# Substitutions in a nanobody against a YbjN domain protein

The starting design was a nanobody directed at a YbjN domain-containing protein from Bacteroidales. Every structure and binding outcome described here was computed, and none was measured.

Target: MIFKGINQSTLRDLLDEAGIATKKDDDGDLMTVLSADDDFPYDMIAWFMVEDNWLTIITRSFDFKVKDPYTVANEYNRTHRAVSCIAEDDAVFFKLGFLLDEEVSTQYVIENCLRFGVGCSWHSFADIWKAQNS

Starting nanobody: QVQLVQSGGGLVQAGGSLRLSCAASVRLSRRTILGWYRQAPGKQRELVADITSTGAAYYADSGKGRFTISRDNAKNTVYLQMNRLKPEDTAVYYCHARRKFSTSPFAWGQGTQVTVSS

Predicted starting complex, target first:
């Protein structure tokens, strides 16, 4: 299916089709939590936000402290194309942005924006944690 | 870029009330959290209250039950109603704005002195 422009209703439908269960947060944005496991021992929150046909995905793990976070973020950004790593205090978080103001396939958004954004962020947190604790 | 302009404050006797206001220079995203910090002489800046764009409020223990935060999104303005003021509430009060996914504010107000005399 091809669509043009993205809003909250369209985003909710695409997240459902992607198999990503979400709820609304206090600001009305869709969010999900990936629970800690053996690969990464902290929860990750993902927000899926739309505004002005921009899809923005923010992923954050509030309890995971990162050593030298500004160095970690800079090295991450040198080696990754789509996901930006942002250092703040003793932590990092990830951001993706997609301008969807022209015709685009639903399958592209599901696979390359939604599933990729969540999966890459989780693996990136896991990789940083393993490097820091090895 | 974003400017937060405060008004209100001043000298009041213990038991009195004050209302602080803080207006943003531009329209704020609905993902912006507005709030208030205070700094007493010789102390670190501490959170007093903050509020989401939908009105969900958090209060630090020091003002809980006495302070009420509110916000008018159409005016890009946050308010702090402070009742039953105590001398311990004497401080410079700073409004702030942050994004919900961030722990650091992106803007601060200029500060306003609140002095509570016994």
């Amino acid at each position: 299916m091809i669509f043009k422009g993205i809003n909250q209703s369209t985003l909710r439908d695409l997240l459902d089709e992607a198999g990503i269960a979400t709820k609304k947060d206090d600001d009305g944005d869709l969010m999900t939590v990936l629970s800690a496991d053996d690969d990464f021992p902290y929860d990750m929150i993902a927000w899926f936000m739309v505004e002005d046909n921009w899809l923005t995905i923010i992923t954050r793990s509030f309890d995971f402290k990162v050593k030298d976070p500004y160095t970690v973020a800079n090295e991450y950004n040198r080696t990754h194309r789509a996901v930006s790593c942002i250092a703040e205090d003793d932590a990092v978080f990830f951001k993706l942005g997609f301008l969807l103001d022209e015709e685009v396939s639903t399958q592209y958004v599901i696979e390359n924006c939604l599933r990729f954004g969540v999966g890459c962020s989780w693996h990136s947190f896991a990789d940083i944690w393993k490097a820091q604790n090895s | 870029q974003v400017q937060l302009v405060q008004s209100g404050g001043g000298l009041v006797q213990a038991g009195g009330s004050l209302r602080l206001s803080c207006a943003a220079s531009v329209r704020l995203s609905r993902r912006t959290i507005l709030g208030w910090y205070r700094q007493a002489p010789g102390k670190q800046r501490e959170l007093v209250a903050d509020i989401t764009s939908t009105g969900a409020a958090y209060y630090a223990d020091s003002g809980k039950g006495r302070f009420t935060i509110s916000r008018d999104n159409a005016k890009n303005t946050v308010y702090l109603q402070m009742n039953r003021l105590k001398p311990e509430d004497t401080a410079v009060y700073y409004c702030h704005a942050r994004r919900k996914f961030s722990t650091s504010p992106f803007a601060w107000g200029q500060g306003t002195q609140v002095t509570v005399s016994s």

Numbering runs sequentially along each chain, without an antibody scheme. The nanobody sat on an acidic surface surrounding a hydrophobic patch. In CDR1, R30 paired with target D29, and R31 with D29 and E51. In CDR2, T54 met the target's D26–D27 loop. CDR3 set K100 against target D25, D27 and D29, laid F101 on W47, I58 and F93, and reached E88 and D89 through S102, T103 and S104.

## 1. F101→V

F101→V appeared to improve predicted binding and became the running best. Valine gave up target F93 but kept the packing on W47 and I58 and the backbone hydrogen bond to R60. Elsewhere, binder K100 left W47, R30 gained a salt bridge to D27, and T52 and T54 gained hydrogen bonds to D26. The benefit may have come from this resettling.

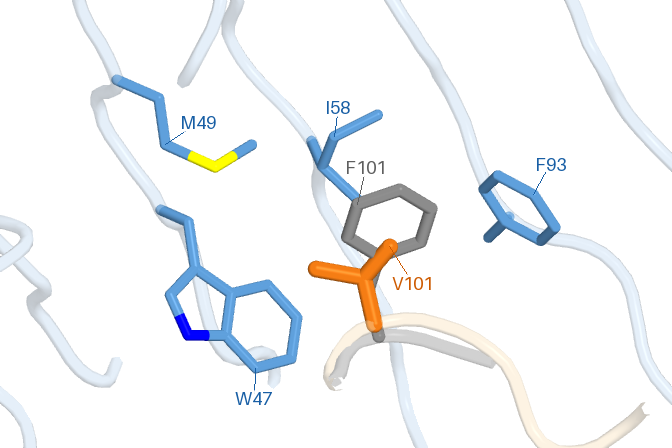
F101→V, with the old side chain gray, the new one orange, and target W47, M49, I58 and F93 blue. Dashes in these pictures mark polar contacts in a single prediction; the text counts only contacts that most of the models share.

## 2. T52→L

T52→L left the modelled hold on the target looser than that of the running best. The CDR2 threonine had hydrogen-bonded to target D26, whereas leucine, with no hydroxyl, could only rest against it. Binder T54 also lost D26, and R30 its bridge to D27, suggesting a disturbance beyond the substituted residue.

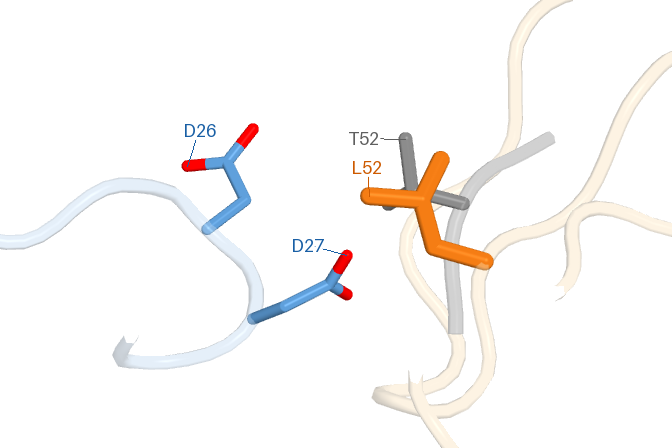
T52→L beside target D26 and D27.

## 3. S102→E

With S102→E, predicted affinity stayed about the same, and serine was retained. A hydrogen bond to target E88 gave way to an approach between like charges. New packing, of the glutamate on target F93 and of binder T54 on D27, may have offset that cost.

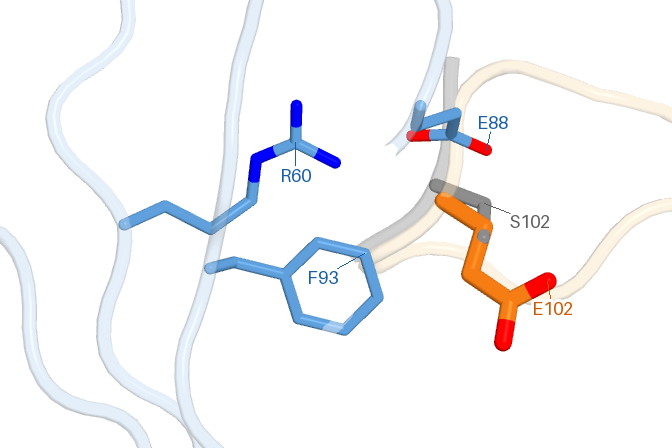
S102→E with target R60, E88 and F93.

## 4. T103→N

The computed verdict on T103→N was a severely impaired binder. Threonine had hydrogen-bonded to target E88 and D89, while the mutant could not be placed reliably on the target. Asparagine is also polar, so the branched shape or hydroxyl position of threonine probably mattered.

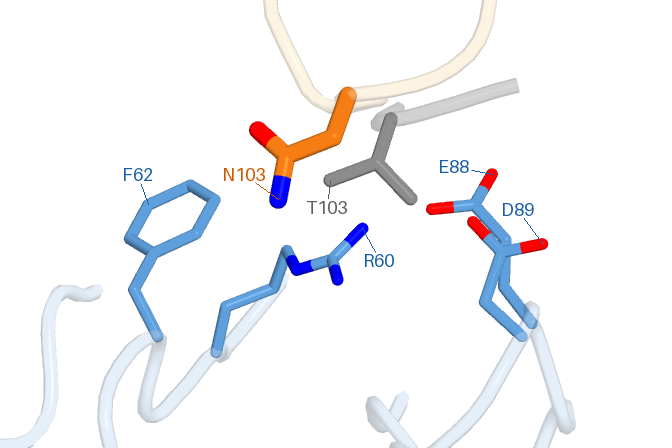
T103→N with target R60, F62, E88 and D89.

## 5. A56→T

The A56→T mutant was predicted to gain affinity and became the running best. Alanine had only grazed target D26. Threonine hydrogen-bonded to it, joining binder T52 and T54, and probably helped by giving the carboxylate another donor without much added bulk.

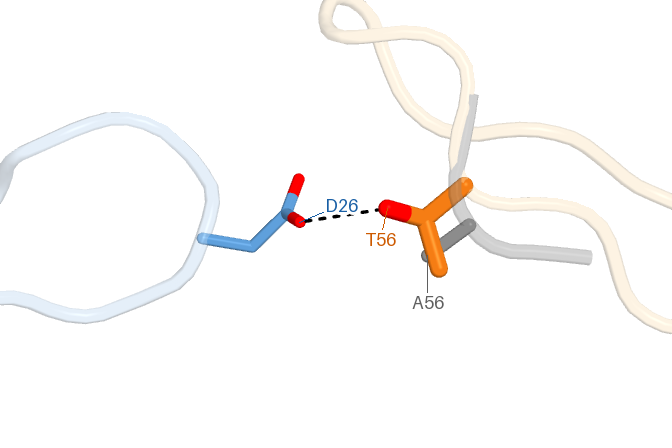
A56→T beside target D26.

## 6. S104→A

According to the structural model, S104→A left binding essentially unaffected, and it was not kept. Alanine still packed on target E88, although the backbone hydrogen bond to that residue disappeared. Neither that bond nor the serine hydroxyl seemed essential.

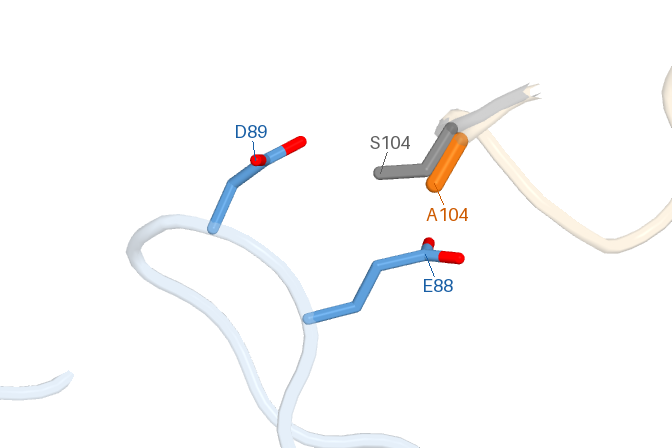
S104→A near target E88 and D89.

## 7. R31→L

R31→L appeared to impair predicted binding severely. Arginine had bridged target D29 and E51 while lying against M49, and with leucine no dependable binding arrangement emerged. A hydrophobic side chain might suit the methionine, but it could not pair with the carboxylates, the likely cause of the loss.

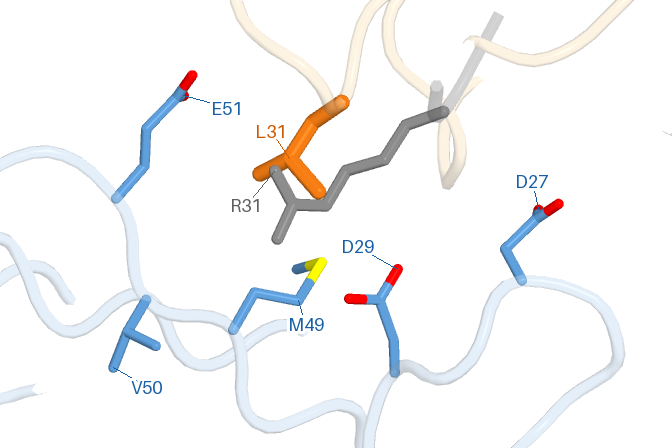
R31→L with target D27, D29, M49, V50 and E51.

## 8. T54→R

T54→R loosened the predicted grip relative to the running best. Despite its charge, arginine merely packed on target D26, giving up threonine's hydrogen bond. Binder R30 and K100 also lost contacts with D27, so the long side chain may have unsettled its neighbors.

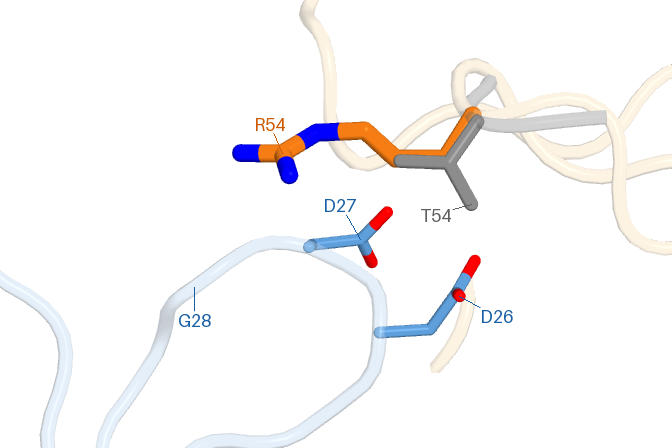
T54→R beside target D26, D27 and G28.

## 9. S102→G

For S102→G, the calculation indicated weaker affinity. Serine's hydrogen bond to target E88 was lost, and glycine only brushed R60 and E88. Glutamate had lost that bond without penalty, so the trouble was more plausibly the absence of any side chain, or a more flexible CDR3.

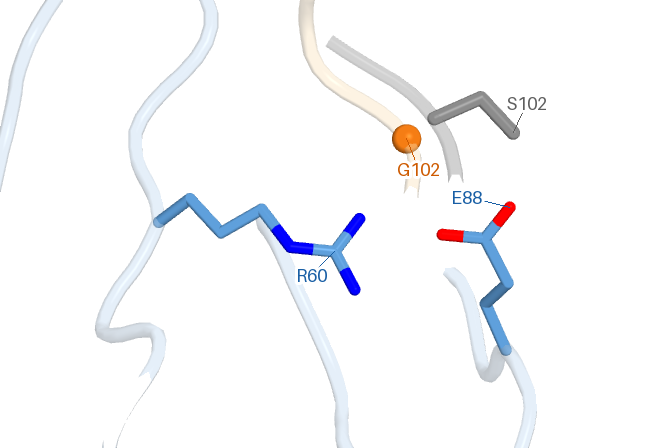
S102→G with target R60 and E88.

## 10. S104→K

S104→K was judged an equivalent binder in the model and was not carried forward. Lysine packed on target E88 without forming a salt bridge. The backbone bond to E88 went, as did binder T103's bond to D89. As with alanine, the position seemed tolerant.

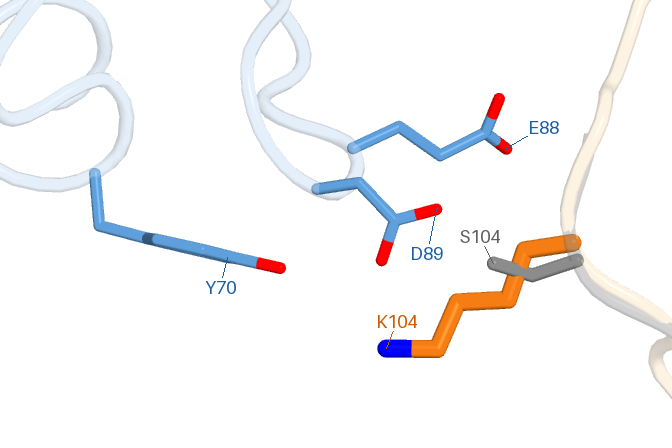
S104→K with target Y70, E88 and D89.

## 11. T54→H

The T54→H mutant was expected to lose a great deal of affinity. Histidine packed on target D26 and D27, but its hydrogen bond went to the D26 backbone. Binder T52 lost D26, and R30 its bridge to D27. The ring probably displaced more useful interactions than it made.

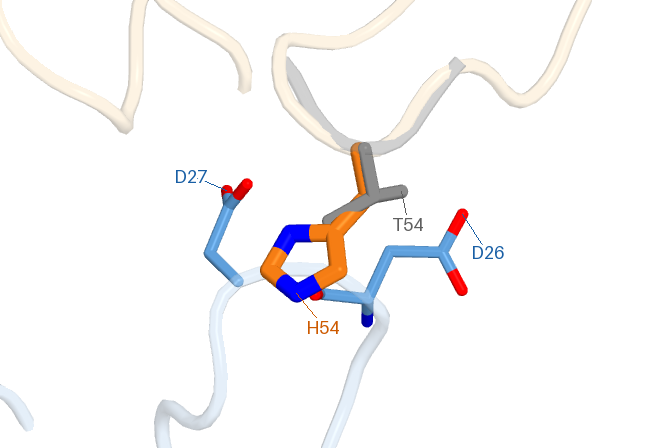
T54→H beside target D26 and D27.

## 12. S53→Y

In the structural model, S53→Y decreased binding. Serine had lain just within reach of target D27, and tyrosine found no lasting partner. Far away in CDR3, S104 lost its backbone bond to target E88. These small changes did not clearly explain the result.

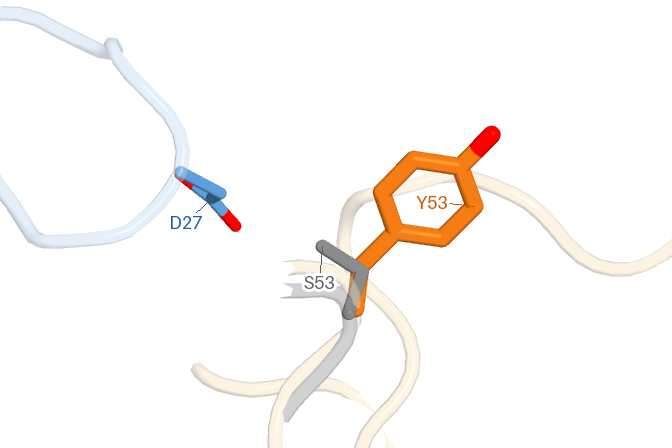
S53→Y near target D27.

## 13. T52→M

T52→M appeared to impair modelled binding greatly. Like leucine, methionine packed on target D26 without hydrogen-bonding to it, and this time binder T54 and T56 both lost their bonds to D26 too. The threonines seemed to work as a unit.

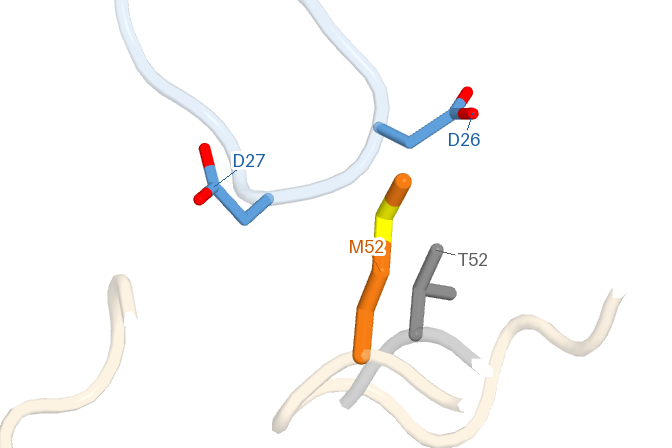
T52→M beside target D26 and D27.

## 14. T54→S

T54→S left the computed hold looser than in the running best. Serine kept the hydrogen bond to target D26 but not the packing. Binder S53 gained a bond to D27, while R30 lost its bridge there and T52 its packing on D26. With the arginine and histidine results, this suggested that the position needed threonine's compact, branched shape as well as a hydroxyl.

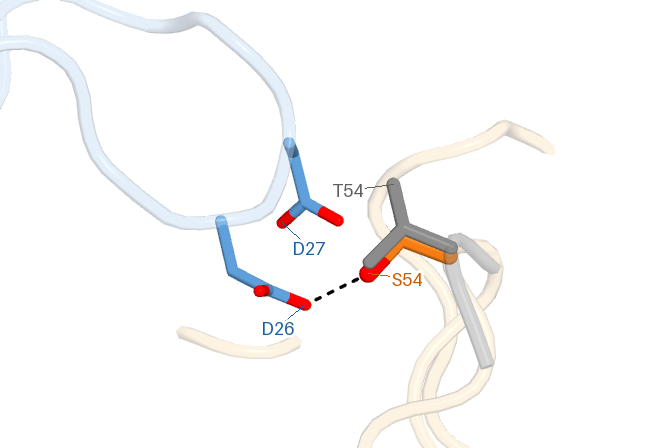
T54→S beside target D26 and D27.

## 15. R99→E + V101→W

R99→E + V101→W improved predicted affinity, and the pair joined T56 in the running best. Position 99 made no persistent target contact before or after. Tryptophan kept valine's contacts and extended to target M49 and F93. Binder K100 regained W47, while T103 lost its bond to D89 and S104 its backbone bond to E88. Fuller coverage of the hydrophobic patch was a plausible cause, but neither substitution was tested alone.

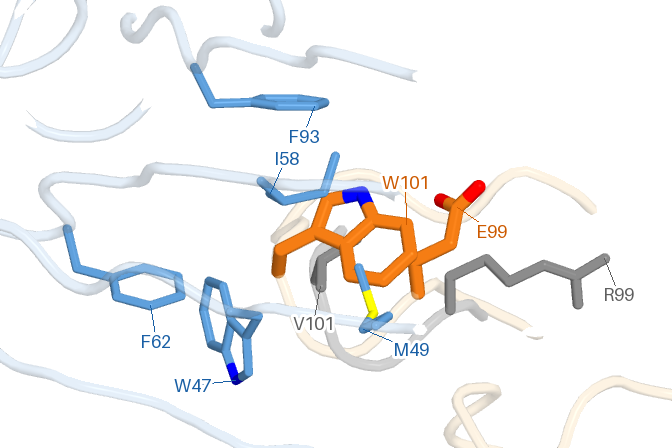
R99→E + V101→W, with target W47, M49, I58, F62 and F93.

## 16. W101→L

The model's verdict on W101→L was a greatly impaired binder. Tryptophan had spanned target W47, M49, I58 and F93, whereas the mutant's placement was too uncertain to interpret. Valine had served earlier, so size alone was no explanation. Side-chain shape or the presence of binder E99 may have mattered.

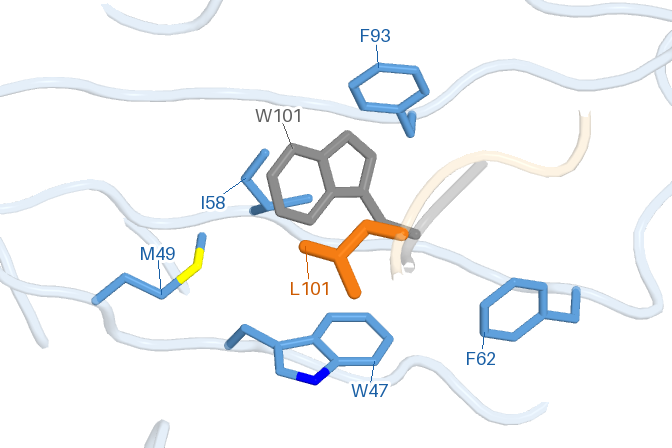
W101→L with target W47, M49, I58, F62 and F93.

## 17. T52→R

The T52→R mutant was predicted to lose affinity. Arginine replaced threonine's hydrogen bond and packing with salt bridges to target D26 and D27, but binder T54 lost D26 and R30 its bridge to D27. As with leucine and methionine, a larger residue here seemed to disrupt the surrounding network.

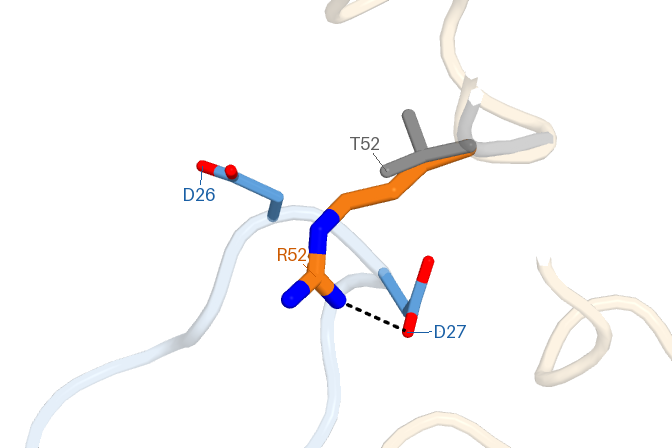
T52→R beside target D26 and D27.

## 18. W101→F + T103→V

According to the model, W101→F + T103→V decreased binding sharply. Phenylalanine kept tryptophan's contacts except target M49. Valine kept the backbone bond to E88 and packed against it, but lost the hydroxyl's bond and the packing on F62. Binder S104 regained its backbone bond to E88, and T52 stopped packing on D26. Either substitution, or both, could have been responsible.

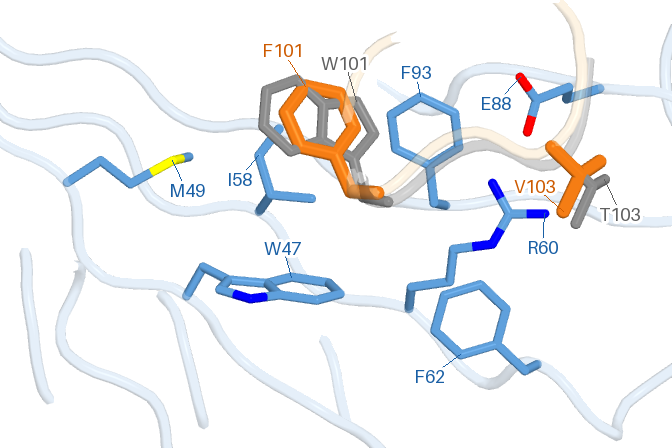
W101→F + T103→V, with target W47, M49, I58, R60, F62, E88 and F93.

## The best design and what the target favors

The best design came from mutant 15 and differed from the start by A56→T + R99→E + F101→W. It was predicted to bind far better than the starting nanobody, with a confidently modelled interface.

Final nanobody: QVQLVQSGGGLVQAGGSLRLSCAASVRLSRRTILGWYRQAPGKQRELVADITSTGTAYYADSGKGRFTISRDNAKNTVYLQMNRLKPEDTAVYYCHAREKWSTSPFAWGQGTQVTVSS

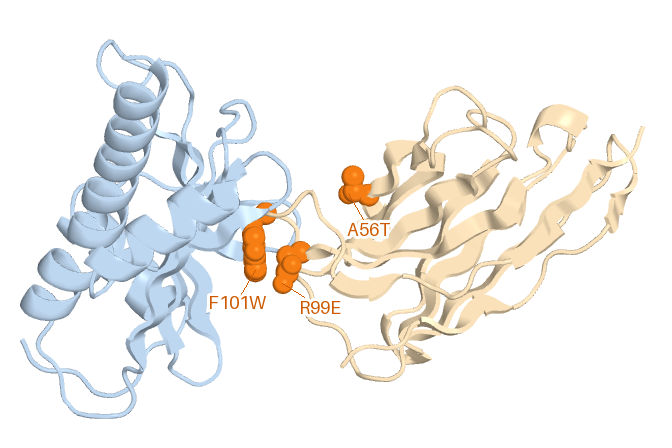
The final complex, with the target pale blue, the binder pale orange, and side chains that differ from the start as orange spheres.

The predictions favor long, basic side chains at binder positions 30, 31 and 100, facing target D25, D27, D29 and E51, although only R31 was tested. They favor threonines at 52, 54 and 56, each offering a compact hydrogen-bond donor to D26. At 101 they favor tryptophan, alongside E99, covering target W47, M49, I58 and F93, and at 103 a threonine meeting E88 and F62. Position 102 accepted serine or glutamate, and 104 tolerated alanine and lysine.

The predictions argue against bulkier residues at 52 to 54, serine at 54, leucine at 31 or 101, glycine at 102 and asparagine at 103. Acidic as this surface is, extra positive charge at 52, 54 or 104 brought no predicted gain.